Substitutions in a nanobody against a DUF5615 domain-containing protein

The target was a DUF5615 domain-containing protein from Candidatus Roizmanbacteria.

Target sequence: MKFLVDENIPHSLIAFFIEKNYEILDVKNSKYHQANDEELSDLSVKENYIIITFDKDFLGIKKKQKQLRCIILNLSTLDVDYLKSYLEILFKKHKNILEKNNFLIFCKRDELVVF

Starting nanobody, numbered sequentially along the chain rather than by an antibody scheme: QVQLQESGGGLVQAGGSLRLSCAASGGTISRYNVAWFRQAPGKAREFAAGITSTGGTTDYEDSVKGRFTISRDNAKNTMYLQMNSLKPEDTAVYYCAARQIEGNVRIYNPDFYDYWGKGTQVTVSS

Here is the predicted structure of the unmutated complex.
Amino acid sequence: MKFLVDENIPHSLIAFFIEKNYEILDVKNSKYHQANDEELSDLSVKENYIIITFDKDFLGIKKKQKQLRCIILNLSTLDVDYLKSYLEILFKKHKNILEKNNFLIFCKRDELVVF
Amino acid sequence: QVQLQESGGGLVQAGGSLRLSCAASGGTISRYNVAWFRQAPGKAREFAAGITSTGGTTDYEDSVKGRFTISRDNAKNTMYLQMNSLKPEDTAVYYCAARQIEGNVRIYNPDFYDYWGKGTQVTVSS
């Protein structure tokens, strides 16, 4: 799986993706560091990335871009240890969702909502 | 592998009621997230109502909220959709669908349901 991590994701969370041996595009440290959400969405579909973001605006983008694959972290925390543990469980328990051609997962502490 | 069969569709006048049934075999429906999807002519298959396996949490598409009620009878291995105050825009093929999933997960995207019935037609005349 290939991931696109937008600029608002803590840099220390990137270690989770490296430890899992995932290909990652760290937007903040790339030539795309000033790309808007629509540009990131187009890139992700073209290059087959899953977007990881805190930005709820991707809910609206999903309506326009049916092929978008996106995880929105709506967890009310920036605690990196919590975020890593959450993603570890998500990837372990819901791997078959992540393998689909299109999805948006809206992550809450006690619930997932899949579009 | 679970198999699903809808029944109870038909023709009804606006303001009327129907009860759809979705009988499951080859698996225990209480272990599944179950949902009703509907497909109007020329439109995509869209979520109408769902009930989660864990805790039995129900959810409804806004246009049917207050008129439709999803329920599950685990003893009969059957899911139901009670449809009241039917409108012509409720005309569609109704599909039951199931997915086994861990945790509290709501799923609106039909691509994530593994098991489907053949569908039952509901036609609401004015």
């Amino acid at each position: 799986m290939k991931f696109l991590v937008d600029e608002n994701i803590p840099h220390s969370l990137i270690a989770f993706f490296i430890e899992k041996n995932y290909e990652i595009l760290d937007v903040k440290n790339s030539k795309y560091h000033q790309a808007n959400d629509e540009e990131l969405s187009d890139l992700s579909v073209k290059e087959n990335y899953i977007i990881i973001t805190f930005d709820k605006d991707f809910l609206g983008i999903k309506k326009k871009q049916k092929q978008l694959r996106c995880i929105i972290l709506n967890l009310s925390t920036l605690d990196v240890d919590y975020l890593k543990s959450y993603l570890e469980i998500l990837f372990k328990k819901h791997k078959n969702i992540l393998e689909k051609n299109n999805f948006l997962i809206f992550c809450k502490r006690d619930e997932l909502v899949v579009f | 592998q679970v198999q699903l069969q809808e029944s109870g569709g038909g023709l009804v006048q606006a303001g009327g009621s129907l009860r759809l049934s979705c009988a499951a075999s080859g698996g225990t429906i209480s272990r599944y997230n179950v949902a009703w999807f509907r497909q109007a002519p020329g439109k995509a298959r869209e979520f109408a109502a769902g009930i989660t396996s864990t805790g039995g949490t129900t959810d409804y598409e806004d246009s049917v909220k207050g008129r439709f009620t999803i329920s599950r009878d685990n003893a009969k291995n059957t899911m139901y959709l009670q449809m009241n105050s039917l409108k012509p825009e409720d005309t569609a093929v109704y599909y039951c669908a199931a997915r086994q999933i861990e945790g509290n997960v709501r799923i609106y995207n039909p691509d994530f349901y593994d098991y489907w019935g053949k569908g039952t037609q509901v036609t609401v005349s004015s």

All structures here are predictions, and every binding outcome was computed from them rather than measured.

Candidate 1. R106Y+I107T altered CDR3 of the starting nanobody, the first parent. R106 had formed a salt bridge with target E111, packed against target E111 and V113, and made backbone hydrogen bonds to target L112 and V114. I107 had rested against target V114. The candidate was predicted to bind far worse and was dropped. No reliable pose emerged, but losing a charge pair while making a hydrophobic neighbor more polar could have been costly.

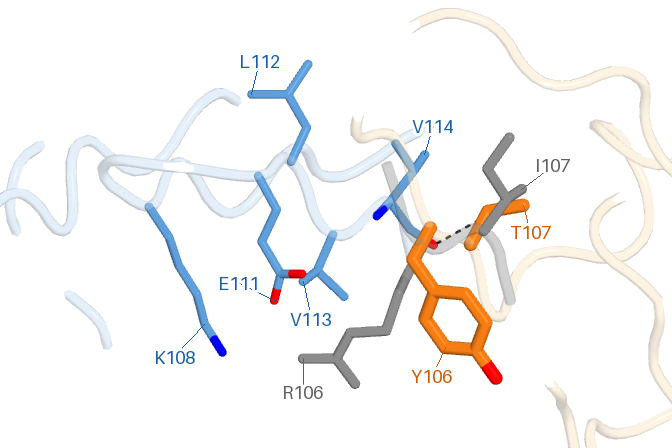
R106Y+I107T beside target K108 and E111 to V114, with old side chains in gray, new ones in orange and target residues in blue. In every panel, a dashed line is a polar contact in that particular model; the text goes by what most predictions agree on, which may be fewer bonds.

Candidate 2. R106P+I107T replaced the same residues, which lay along the target strand from E111 to V114. Computed binding fell sharply, and the parent stayed. The binding geometry was uncertain. Proline lacks both a positive charge and a backbone NH, so it would be expected to disrupt strand pairing as well as the salt bridge.

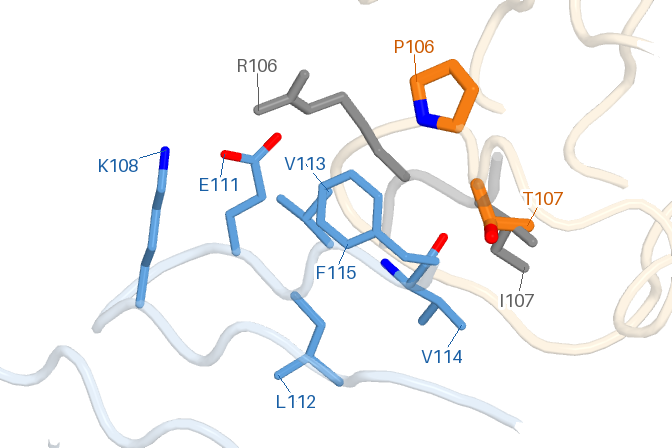
R106P+I107T, overlaid on the parent's pose, near target K108 and E111 to F115.

Candidate 3. Y108N+N109I moved further along CDR3. Y108 had packed against target V113 and F115 and paired its backbone with target V114. N109 had touched target F115 and hydrogen-bonded to its backbone and to target N102. The modelled interface deteriorated greatly, and neither substitution was kept. The nanobody could not be placed with confidence. Exchanging an aromatic ring for an amide, and an amide for a hydrocarbon, may have mismatched both sites.

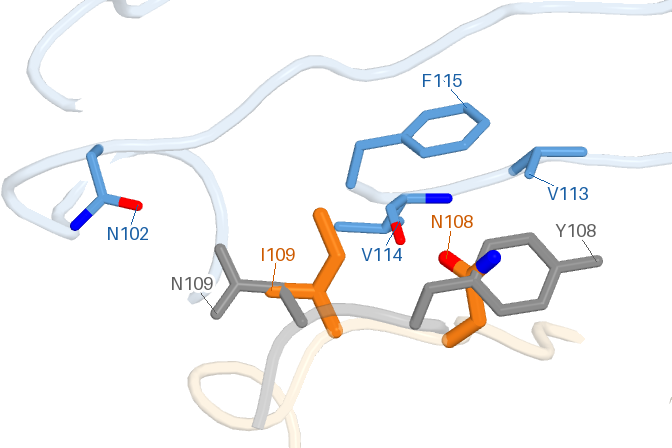
Y108N+N109I, overlaid on the parent's pose, near target N102 and V113 to F115.

Candidate 4. N109D+D111T changed two nanobody residues that had hydrogen-bonded to target N102, with N109 also bonding to the backbone of target F115. This pair was predicted to bind worse, leaving the parent in place. There was no dependable pose to inspect. Aspartate cannot donate hydrogen bonds as asparagine does, and threonine may have been unable to take over the bond made by D111.

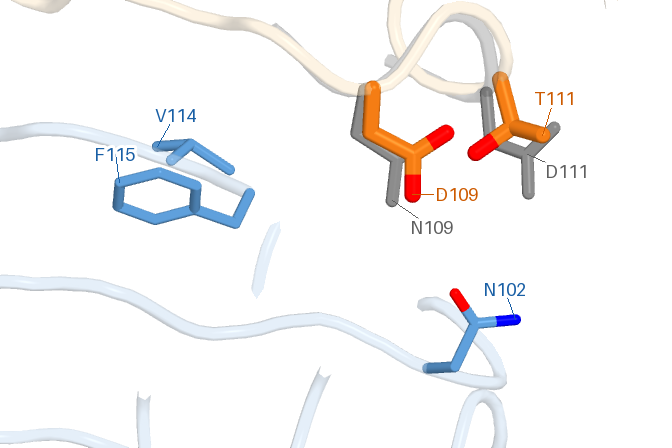
N109D+D111T beside target N102, V114 and F115.

Candidate 5. R106N+D111S replaced the nanobody's salt-bridge partner for target E111 and one of its hydrogen-bond partners for target N102. Computed binding went down steeply, so the pair was discarded. The new contacts could not be established. Both replacements were polar but shorter and uncharged, suggesting that polarity alone was insufficient at one or both sites.

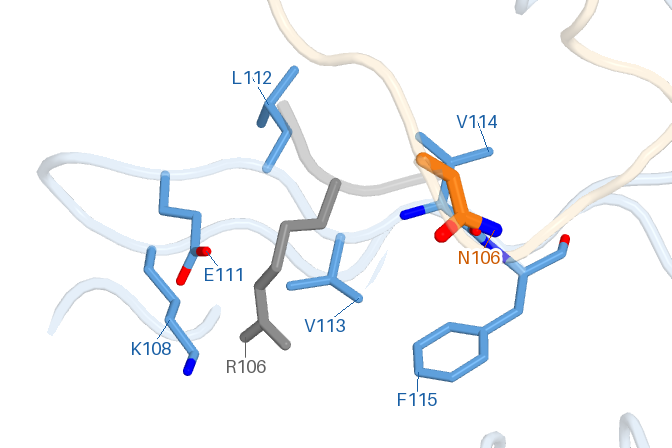
R106N, overlaid on the parent's pose, near target K108 and E111 to F115.

Candidate 6. D111V+F112Y involved the end of the contacting stretch of CDR3. D111 had bonded to target N102, while F112 had nestled among target I97, K100, F103 and V114. The modelled interface deteriorated, and the parent was retained. The pose was unresolved. Valine has no side-chain group for hydrogen bonding, and the added tyrosine hydroxyl may have fitted poorly, but their effects could not be separated.

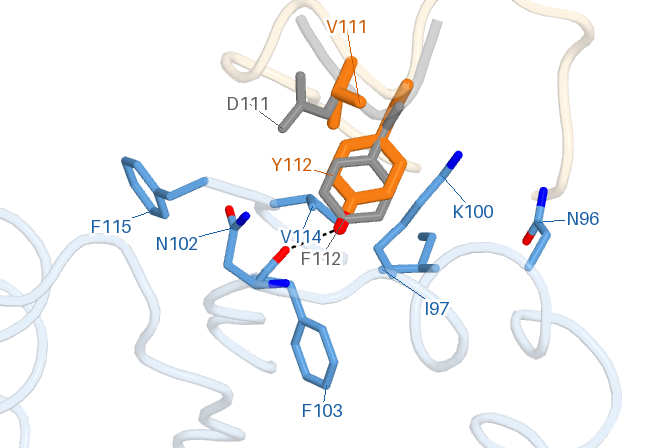
D111V+F112Y beside target I97, K100, N102, F103 and V114.

Candidate 7. V105F+Y108W enlarged two nanobody side chains. V105 had packed against target L112, and Y108 against target V113 and F115. The candidate was predicted to bind much worse and was set aside. It had no convincing placement on the target. Both replacements offered hydrophobic surface, so excess bulk along the paired strands was a plausible cause.

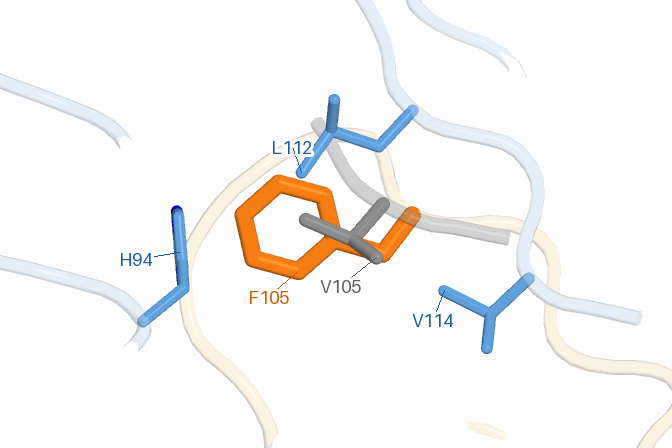
V105F beside target H94, L112 and V114.

Candidate 8. R106T+I107V shortened the arginine that had reached target E111 and the isoleucine that had touched target V114. A large drop in computed binding followed, and the parent stood. No trustworthy complex was obtained. Threonine and valine both suit β-strands, so lost charge or packing seemed a likelier explanation than an unsuitable backbone preference.

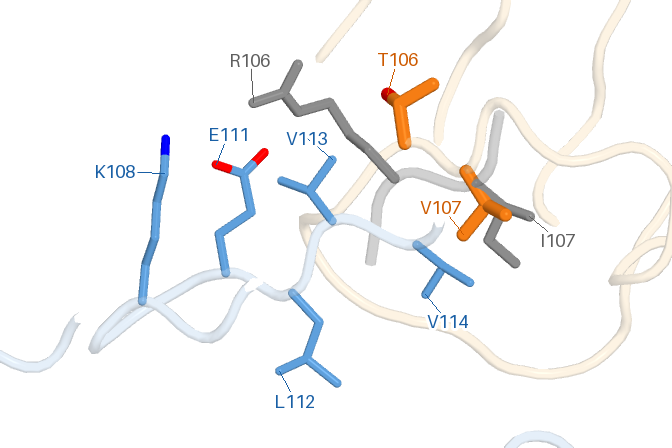
R106T+I107V, overlaid on the parent's pose, near target K108 and E111 to V114.

Candidate 9. V105P+N109D changed the residue lying against target L112 and the one bonding to target N102 and F115. The modelled interface deteriorated severely, and the candidate went no further. Its pose remained uncertain. Proline may have distorted the nanobody backbone between N104 and R106, both of which paired with target L112, while aspartate again removed a hydrogen-bond donor.

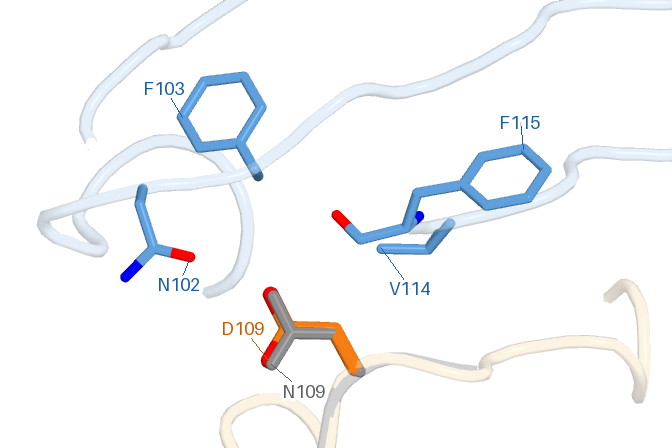
N109D, overlaid on the parent's pose, near target N102, F103, V114 and F115.

Candidate 10. R106D+Y108F reversed the charge facing target E111 and removed the hydroxyl from the ring lying against target V113 and F115. This combination was predicted to bind far worse and was not adopted. The prediction gave no settled pose. Repulsion between the new aspartate and target E111 was a reasonable explanation, and the effect of Y108F could not be judged separately.

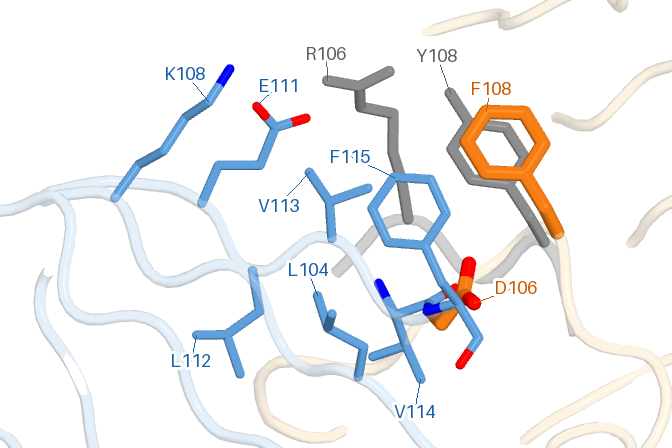
R106D+Y108F, overlaid on the parent's pose, near target K108 and E111 to F115.

Candidate 11. N104V+Y108E acted at both ends of the paired segment. N104 had touched target E111 and hydrogen-bonded to the backbones of target D110 and L112, while Y108 had covered target V113 and F115. Computed binding went down heavily, so the parent was unchanged. Contacts could not be assigned reliably. Valine lacks the amide of N104, and glutamate would have put a charge against a hydrophobic patch.

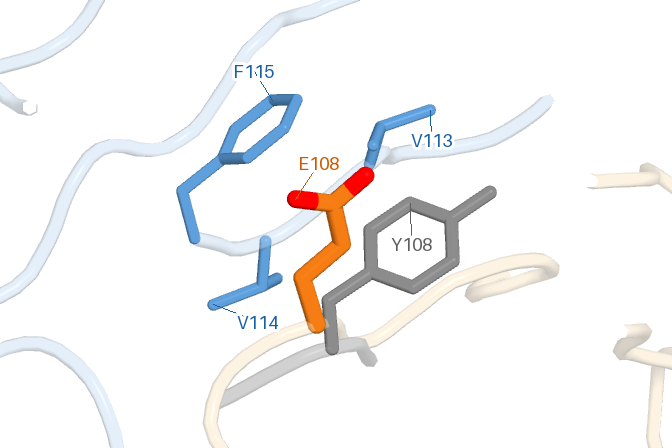
Y108E beside target V113, V114 and F115.

Candidate 12. R106G+F112H removed the side chain paired with target E111 and replaced the ring among target I97, K100, F103 and V114. The modelled interface was much poorer, and both substitutions were rejected. No firm pose was found. Glycine would have lost the salt bridge and could have loosened the strand, while the contribution of histidine remained unknown.

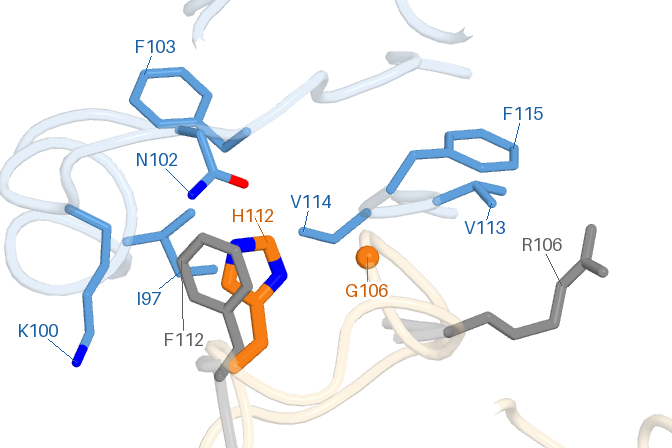
R106G+F112H, overlaid on the parent's pose, near target I97, K100, F103, V113 and V114.

Candidate 13. R99V+Y108F replaced a CDR3 arginine that had hydrogen-bonded to target N96, along with the tyrosine against target V113 and F115. Computed binding went up greatly, and this candidate became the parent. V99 made no consistent target contact, whereas F108 preserved the ring packing and the backbone bond to target V114. The hydroxyl thus appeared dispensable, pointing to R106D as the main liability in candidate 10. The contacts did not explain the gain, and neither substitution could be credited alone.

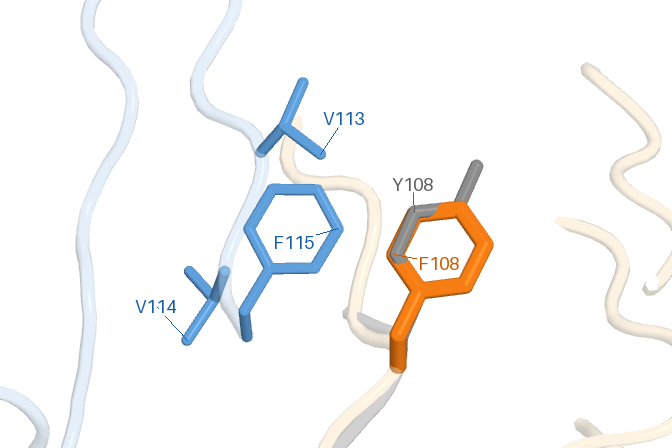
Y108F beside target V113, V114 and F115.

Candidate 14. I101N+R106L was made on the new parent. There, I101 had packed against H94 and I97 in a target helix, and R106 had kept its salt bridge to target E111 and its packing on target V113. The candidate was predicted to bind far worse, so candidate 13 remained the parent. N101 only grazed target H94, N96 and I97. L106 retained the backbone bonds to target L112 and V114 but lost the side-chain contacts, and nanobody D111 lost its bond to target N102. Backbone pairing apparently could not compensate for these losses.

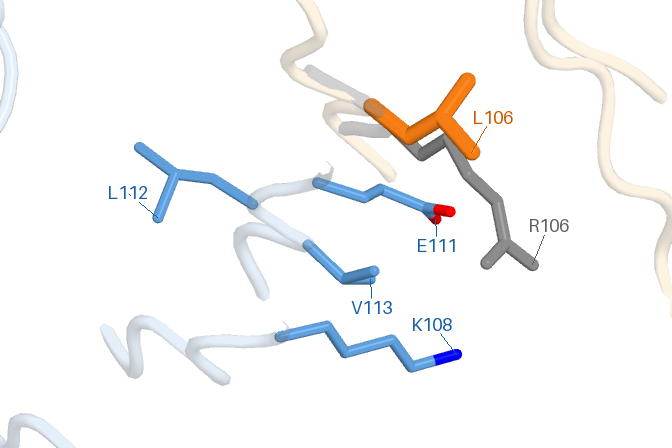
R106L beside target K108, E111, L112 and V113.

Candidate 15. S53R+F112Q changed a CDR2 serine with no persistent target contact and the phenylalanine among target I97, K100, F103 and V114. The modelled interface improved greatly, and both substitutions were carried forward. R53 also made no lasting contact. Q112 gave up target F103 but still packed against the other residues, and it hydrogen-bonded to the backbones of target I97 and N102. Elsewhere, nanobody Q100 gained a backbone hydrogen bond to target N96, and nanobody D114 formed a salt bridge with target K100. A flexible amide may have suited this helix-to-loop junction by reaching backbone groups that a phenyl ring could not bond to, although an indirect effect of S53R was not excluded.

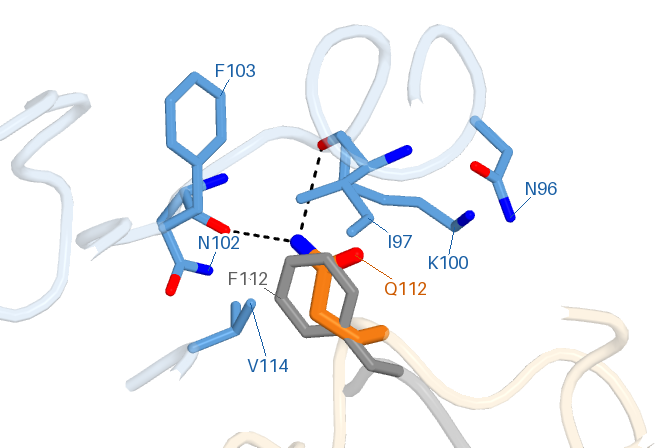
F112Q beside target N96, I97, K100, N102, F103 and V114.

Candidate 15 was the best design overall. It carried S53R+R99V+Y108F+F112Q, had a confidently modelled interface, and was predicted to bind far better than the starting nanobody.

Final sequence: QVQLQESGGGLVQAGGSLRLSCAASGGTISRYNVAWFRQAPGKAREFAAGITRTGGTTDYEDSVKGRFTISRDNAKNTMYLQMNSLKPEDTAVYYCAAVQIEGNVRIFNPDQYDYWGKGTQVTVSS

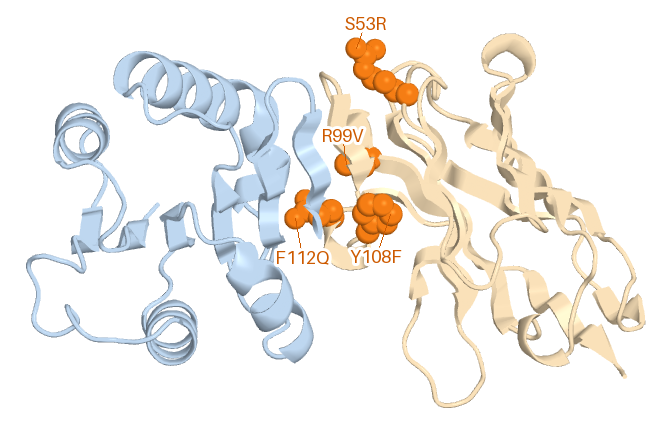
The whole final complex, with the target in pale blue, the nanobody in pale orange and side chains that differ from the start as orange spheres.

For this target, the predictions favored a CDR3 whose positions 104, 106 and 108 paired backbone to backbone with the target strand from L112 to F115. Along the nanobody, they favored arginine at 106 facing target E111, despite the nearby positive charge of target K108, and phenylalanine at 108 over target V113 and F115. The best design also kept aliphatic I101, V105 and I107 against target I97, L112 and V114, respectively.

Around that core, the predictions favored polar nanobody residues: N104 for the backbone of target D110, N109 and D111 for target N102, Q112 for the backbones of target I97 and N102, and D114 for target K100. They disfavored designs that replaced R106, put proline into the paired segment, enlarged positions 105 and 108 together, placed asparagine or glutamate at 108, or altered N109 or D111. Because every candidate carried two substitutions, these preferences for individual positions remained inferences.